An arginine stood out in the binding site on this DUF2493 domain-containing protein from Pseudomonadota, sharing a strand near the C-terminus with a glutamate and several hydrophobic residues. The binder was a nanobody, numbered here sequentially along its chain. All structures and binding effects described were computed, not measured.

Target sequence: MCARPVSERPFLRVLVTGSTTWDNPETIRRALSQLPPHSVIVTGDTPGADACAIAVATGLGLTVQRMKKNRADQRAFPGEAWRGLNERMLATGIDLVLAFHADYGQPGCARGTVHMVELAGKSGTEVRIFRT

Starting nanobody: EVQLVESGGGLVQPGGSLRLSCAASGFTFSSSSMSWVRQAPGKGLEWIGRIYKSGVVDYNPSLKSLVTISRDNSKNTLYLQMNSLRAEDTATYYCARVGIVVDGSSPLAEDYWGQGTTVTVSS

Backbone model:
Amino acid sequence: MCARPVSERPFLRVLVTGSTTWDNPETIRRALSQLPPHSVIVTGDTPGADACAIAVATGLGLTVQRMKKNRADQRAFPGEAWRGLNERMLATGIDLVLAFHADYGQPGCARGTVHMVELAGKSGTEVRIFRT
Amino acid sequence: EVQLVESGGGLVQPGGSLRLSCAASGFTFSSSSMSWVRQAPGKGLEWIGRIYKSGVVDYNPSLKSLVTISRDNSKNTLYLQMNSLRAEDTATYYCARVGIVVDGSSPLAEDYWGQGTTVTVSS
Repeated sequence: MCARPVSERPFLRVLVTGSTTWDNPETIRRALSQLPPHSVIVTGDTPGADACAIAVATGLGLTVQRMKKNRADQRAFPGEAWRGLNERMLATGIDLVLAFHADYGQPGCARGTVHMVELAGKSGTEVRIFRT
Repeated sequence: EVQLVESGGGLVQPGGSLRLSCAASGFTFSSSSMSWVRQAPGKGLEWIGRIYKSGVVDYNPSLKSLVTISRDNSKNTLYLQMNSLRAEDTATYYCARVGIVVDGSSPLAEDYWGQGTTVTVSS
């Protein structure tokens, strides 16, 4: 049993999303290395940005919370279960979204990233987008 | 409609302290990251810091020892405490909501800004 001071919340919960073809771990490393110690990285479980973020975060000693699409996502969004996953990841309490997608901003591209940015915008959650 | 209204500015003597407030409305303040930014007369914008919804603050390293950013979600209010003020701290101080930043580390991609409140540090 112990009481903790209110000012001892030294970490962020950071959602990483982006391209399944993202292959530049250094961009991710620069972004994650600036976070407070003990920050939690929330990711999906796909290749590219998710996989890079898991590897980088682990090497930096940050906690990683990996999340996967589930049956409820598929039922809520048939054929687009990634929408349900995005909702669930953001709902875990996210301070900052980091998105890594070379094609962000091109019409018809980056549908998952655009969706996450829309969700974060509705809740006022900060988003940083990296295209390179 | 998003509104941000700064207050608490005025004339202060060197060495003094001042607390600025920013009243927020038109969005879910408790879920948003917020920033303070200042602009001295004739100068560019200088980012002061950003507070996340969790209460964690990311400060401009050159100002970290001089300022404290805090928030009171029950009052939808953002604060900037400034201590040991000097003439070079004379500026218009803005609160802003942090939005989306593309390809940058710039804190100045804020999507909504207040009108600013002026702090003058003078003898």

In the starting model, CDR3 paired its backbone with target V127 and I129. Binder S33 and R50 engaged target E126, while CDR2 lay across target L12, D95 and L96 and reached the arginine, R128. Each variant was made from the best design so far, called the template.

For this binder, Y52R was predicted to hinder binding. The CDR2 tyrosine had rested on target L12, D95 and L96 and hydrogen-bonded to R128. The variant could not be placed reliably, but a positive charge plausibly sat poorly between leucines and another arginine.

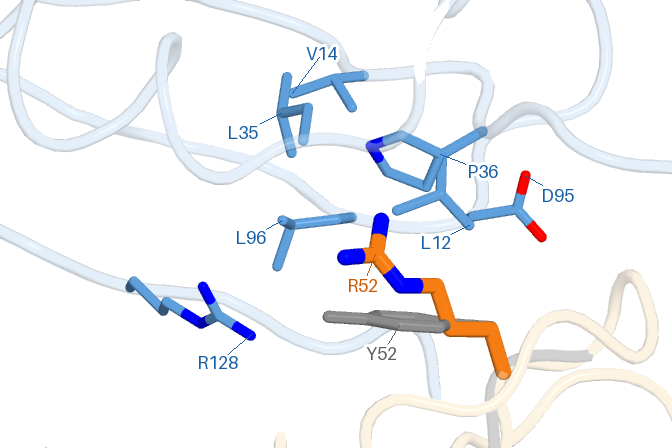
Y52R laid onto the earlier pose near target L12, D95, L96 and R128, with the old side chain gray, the new one orange and the target blue. Each close-up shows one of several predicted models, with close polar atoms joined by dashes; the text counts only contacts that most of the models share.

Y52F and V101T were evaluated together, and this binder was predicted to bind more strongly than the template. Phenylalanine stayed against target L12 and D95 but lacked the hydroxyl that had bonded to R128. In CDR3, threonine preserved the backbone pairing with target V127 and I129. The contacts did not explain the gain, and neither mutation could be credited alone. Both were carried forward.

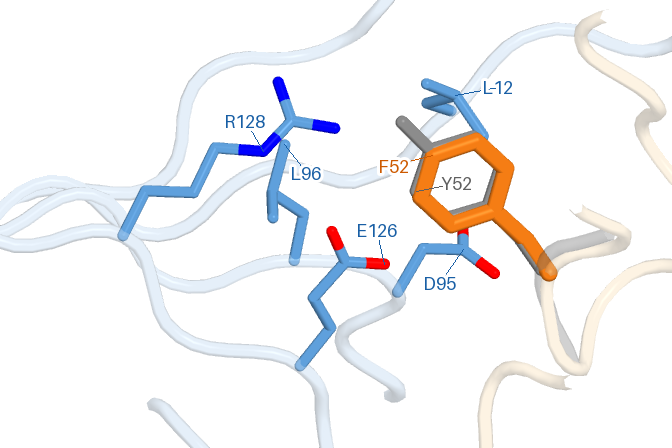
Y52F beside target L12, D95, L96 and R128.

With V56A and V57I in place in CDR2, the binder was expected to underperform the template. V56 had covered target P10 and L12, whereas alanine reached only L12. Position 57, previously without a steady partner, merely brushed target E8. Reduced hydrophobic cover was a likely cause, although the pair left this unresolved.

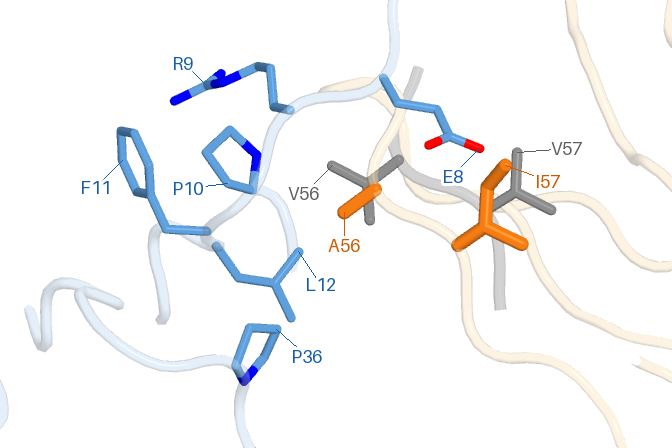
V56A and V57I near target E8, P10 and L12.

The S32Y mutant was predicted to bind the target far more avidly than the template, and replaced it. The CDR1 serine had scarcely reached target G124, while tyrosine lay against it. Glycine leaves its backbone accessible, which can suit a flat ring. The pose also shifted: binder K53 gained a hydrogen bond to target T125, binder G104 bonded through its backbone to target R128, and binder I100 met target V117. Some packing on target I94 and I129 was lost. The benefit may have come from both the ring and this rearrangement.

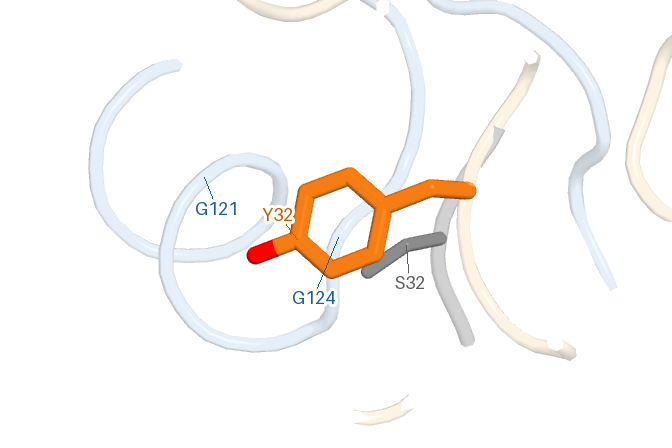
S32Y beside target G121 and G124.

The Y32A variant was dropped, with far worse predicted binding. Alanine only grazed target G124, and the pose moved again. Binder K53 lost its hydrogen bonds to target I94 and T125, and binder F52 left target L96. Renewed CDR3 packing on target I129 did not compensate, suggesting that a large residue at 32 helped seat CDR2 as well.

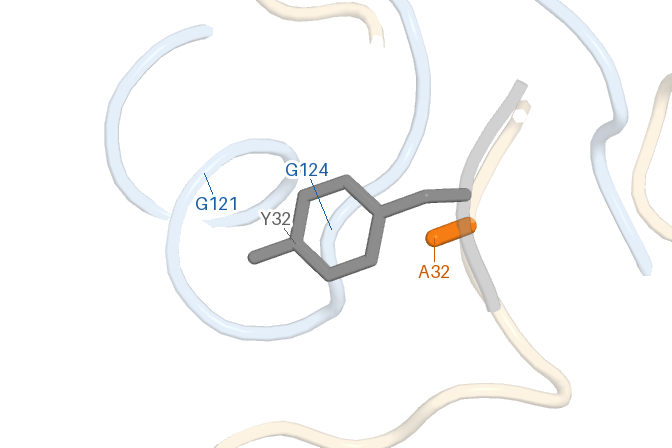
Y32A beside target G121 and G124.

Judged against the template, the K53I variant's modelled hold on the target was far looser. The CDR2 lysine had donated hydrogen bonds to target T125 and the backbone of I94, which an isoleucine side chain cannot do. No dependable pose emerged, so their loss remained an inferred explanation.

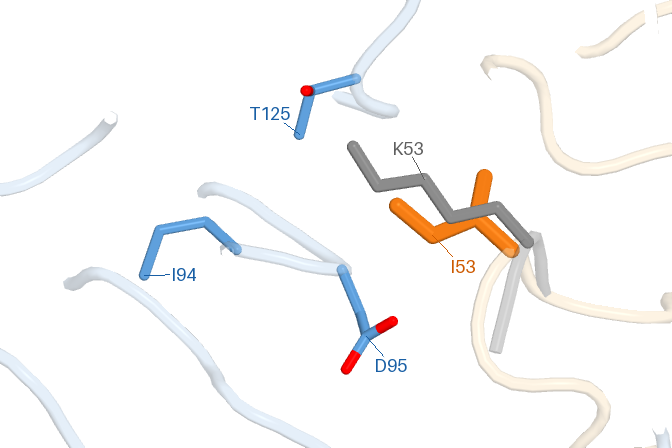
K53I laid onto the earlier pose near target I94, D95 and T125.

For this binder, D103E was predicted to help binding. In the template, the CDR3 aspartate only skimmed target R128 and I129. Glutamate formed a salt bridge with R128, paired backbones with I129 and leaned on target F130, while binder V102 settled against target I129 and R131. The extra methylene probably gave the carboxylate the reach it needed, outweighing backbone hydrogen bonds lost from binder G104 and S106. E103 joined the template.

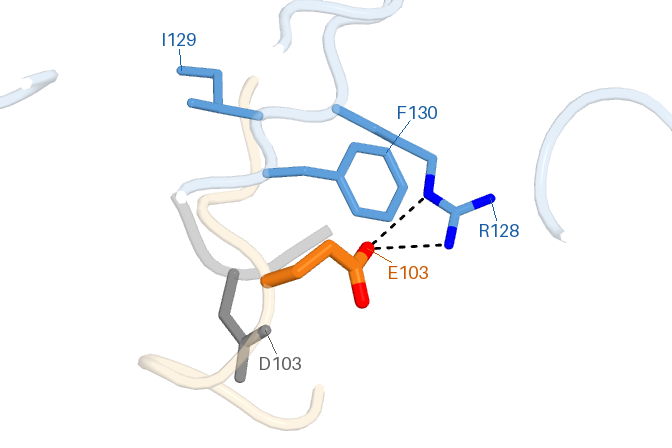
D103E beside target R128, I129 and F130.

F52Y and T101I were evaluated as a pair, and this binder was computed to bind more weakly than the template. Tyrosine regained its hydrogen bond to target R128 and traded contact with target L96 for D95. Isoleucine kept the backbone pairing and also pressed against R128, while binder E103 lost its salt bridge. The new contacts may have drawn the arginine from a better partner, though either mutation could have been responsible.

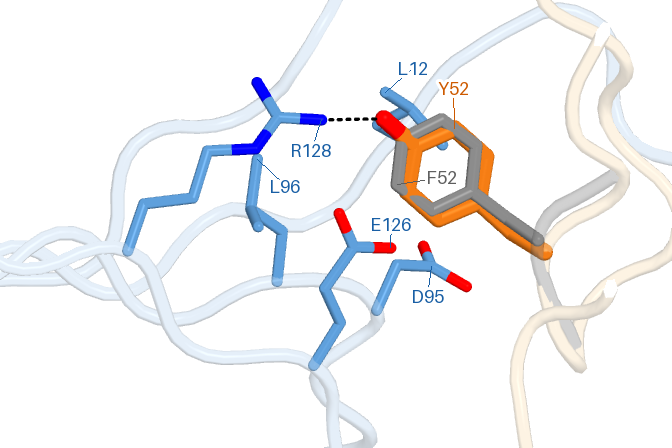
F52Y among target L12, D95, L96 and R128.

With V56A alone in place, the binder underperformed the template in the predictions. Both valine and alanine touched target L12, so no partner was lost, but alanine presumably buried less of the leucine. This supported a role for V56A in the earlier decline alongside V57I.

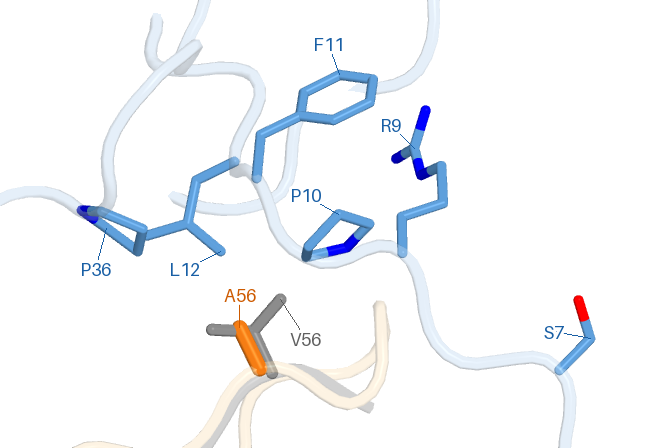
V56A near target P10, L12 and P36.

The T101V and V102F double mutant was expected to bind the target about as the template did. Valine retained the backbone pairing and added contact with target R128. Phenylalanine kept target I129 and R131 and extended to target Y104, but binder S54 lost its hydrogen bond to target D95. The broader CDR3 contact brought no net benefit, and the template stood.

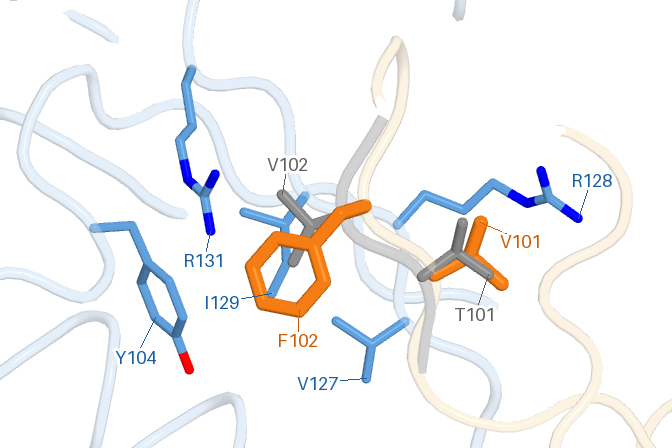
T101V and V102F near target Y104, R128, I129 and R131.

The variant carrying F52Y and A109G offered no clear gain or loss in predicted binding and was not adopted. Tyrosine covered target L12 and L96 as phenylalanine had, and CDR3 position 109 had no steady target partner before or after. Binder E103 lost its salt bridge, perhaps offset by binder I100 meeting target I129. Either ring therefore seemed acceptable at 52.

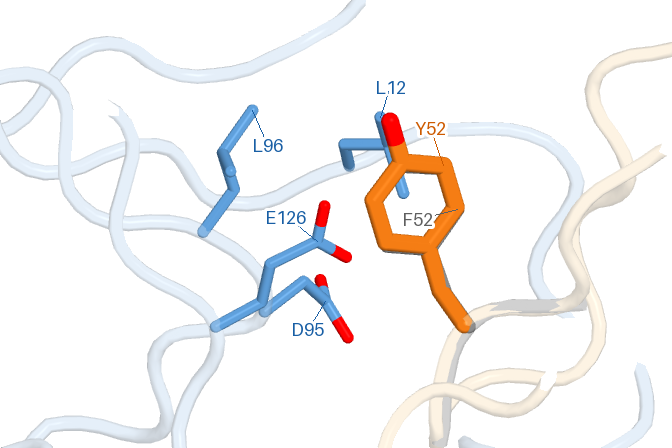
F52Y beside target L12, D95, L96 and E126.

Compared with the template, the Y32Q variant's predicted hold was looser. Glutamine still lay against target G124 and even added a hydrogen bond to its backbone. A flexible polar chain apparently replaced the broad ring only in part, though it cost less than alanine had.

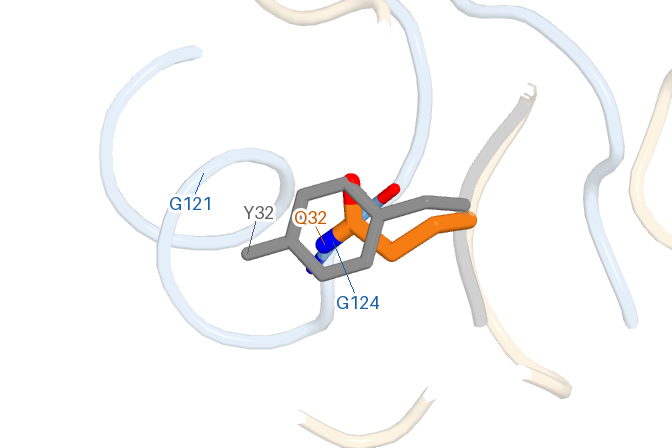
Y32Q beside target G121 and G124.

For this binder, G55S with V56I was predicted to hinder binding. CDR2 position 55 exchanged a glancing contact with target V6 for one with S7, and isoleucine spread from target L12 onto P10 and F11. These contacts did not account for the decline. The loop may have needed glycine's flexibility, or isoleucine may have fitted less well.

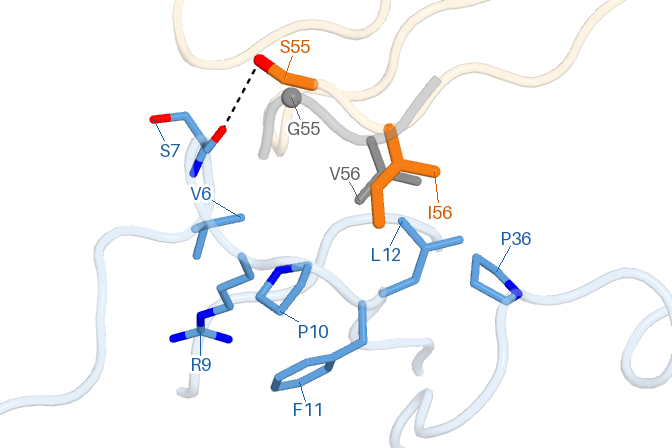
G55S and V56I near target V6, S7, P10, F11 and L12.

When F52K was evaluated, the binder was predicted to bind far more weakly than the template. Phenylalanine had covered target L12 and L96, and the lysine variant gave no trustworthy pose. As with arginine earlier, a charge seemed ill suited to this leucine patch, despite the nearby target D95.

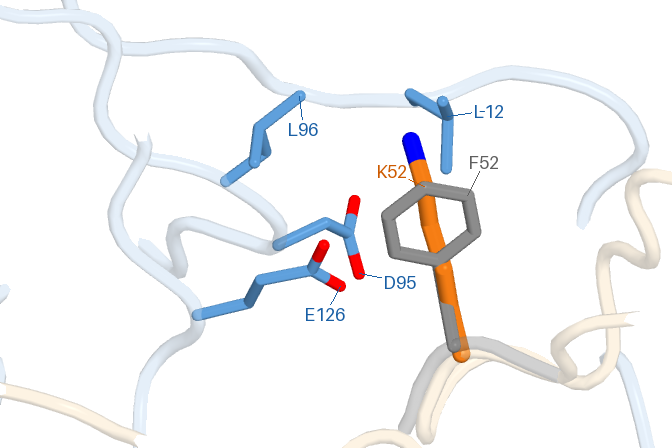
F52K laid onto the earlier pose near target L12, D95 and L96.

With G99I in place, the binder was predicted to underperform the template by a wide margin. This CDR3 position kept its backbone hydrogen bond with target V127, so the contacts gave no explanation. A bulky, branched side chain may have crowded the interface or strained a conformation that glycine adopts easily.

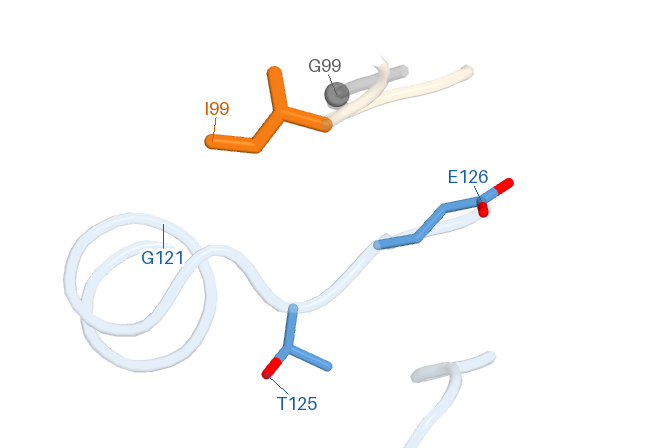
G99I near target G121, T125 and E126.

The T101V mutant was expected to bind much as the template did, and threonine was retained. Both residues paired with the backbone of target V127 and I129, and valine also touched target R128. The threonine hydroxyl thus appeared dispensable in this background, consistent with a position working mainly through its backbone.

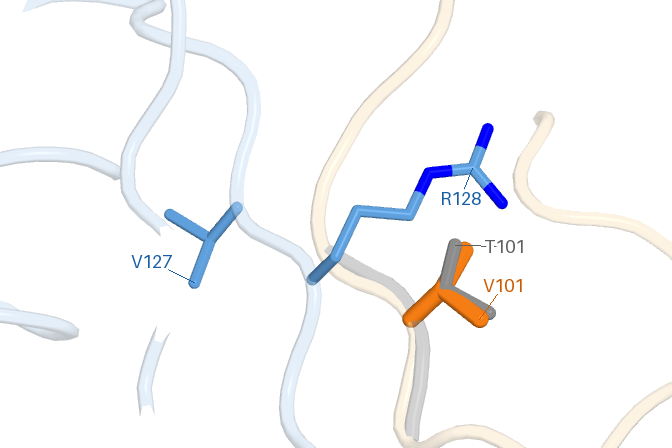
T101V beside target V127 and R128.

The F52I variant was set aside, its computed binding far worse. Isoleucine kept target L12 but exchanged L96 for D95, and binder S54 lost its hydrogen bond to that aspartate. New packing elsewhere, on target P36 and I129, did not make up the difference. Hydrophobicity alone appeared insufficient at 52.

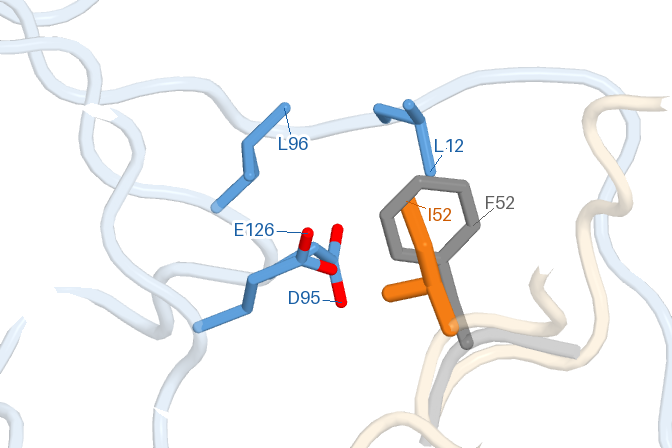
F52I beside target L12, D95 and L96.

Judged against the template, the F52M variant's predicted hold was much looser. Methionine reached target L12 and L96, as phenylalanine had, and touched D95 too, yet the bond from binder S54 to target D95 was again lost. Since the T101V and V102F pair had lost that bond without a net penalty, the missing aromatic ring was the likelier cause.

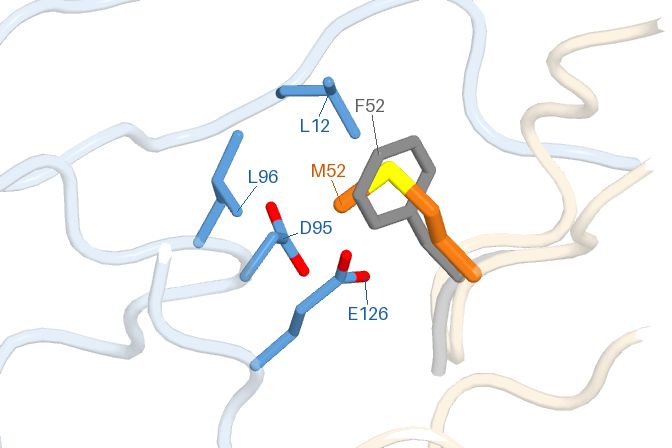
F52M beside target L12, D95 and L96.

The best design overall carried S32Y, Y52F, V101T and D103E. It was predicted to bind far better than the starting nanobody, and its interface was modelled with confidence.

Final nanobody: EVQLVESGGGLVQPGGSLRLSCAASGFTFSSYSMSWVRQAPGKGLEWIGRIFKSGVVDYNPSLKSLVTISRDNSKNTLYLQMNSLRAEDTATYYCARVGITVEGSSPLAEDYWGQGTTVTVSS

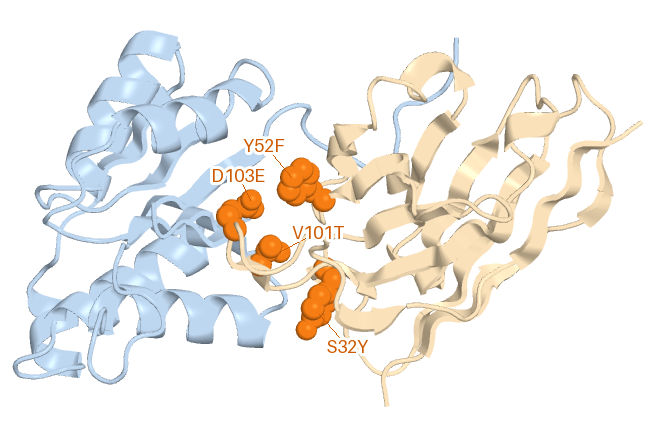
The final complex, with the target pale blue, the binder pale orange and the side chains that differ from the start as orange spheres.

The predictions favored a binder whose CDR3 ran along target V127 to I129, backbone to backbone. That stretch did best with glycine at binder position 99, threonine or valine at 101, and glutamate rather than aspartate at 103 to reach target R128. Hydrophobic residues at binder 100 and 102 supplied packing. Binder S33, R50 and V98 surrounded target E126, although they were never varied.

Beyond the strand, the models favored tyrosine at binder 32 over target G124, and an aromatic ring at binder 52 against target L12 and L96. They also preferred the binder's K53 for hydrogen bonding to target I94 and T125, and its V56 for covering target L12. The changes to avoid were charged or non-aromatic residues at 52, smaller residues at 32 or 56, isoleucine at 53 or 99, and the pairs G55S with V56I and F52Y with T101I. Additional contacts did not reliably improve predicted binding, and side-chain shape and reach appeared to matter more.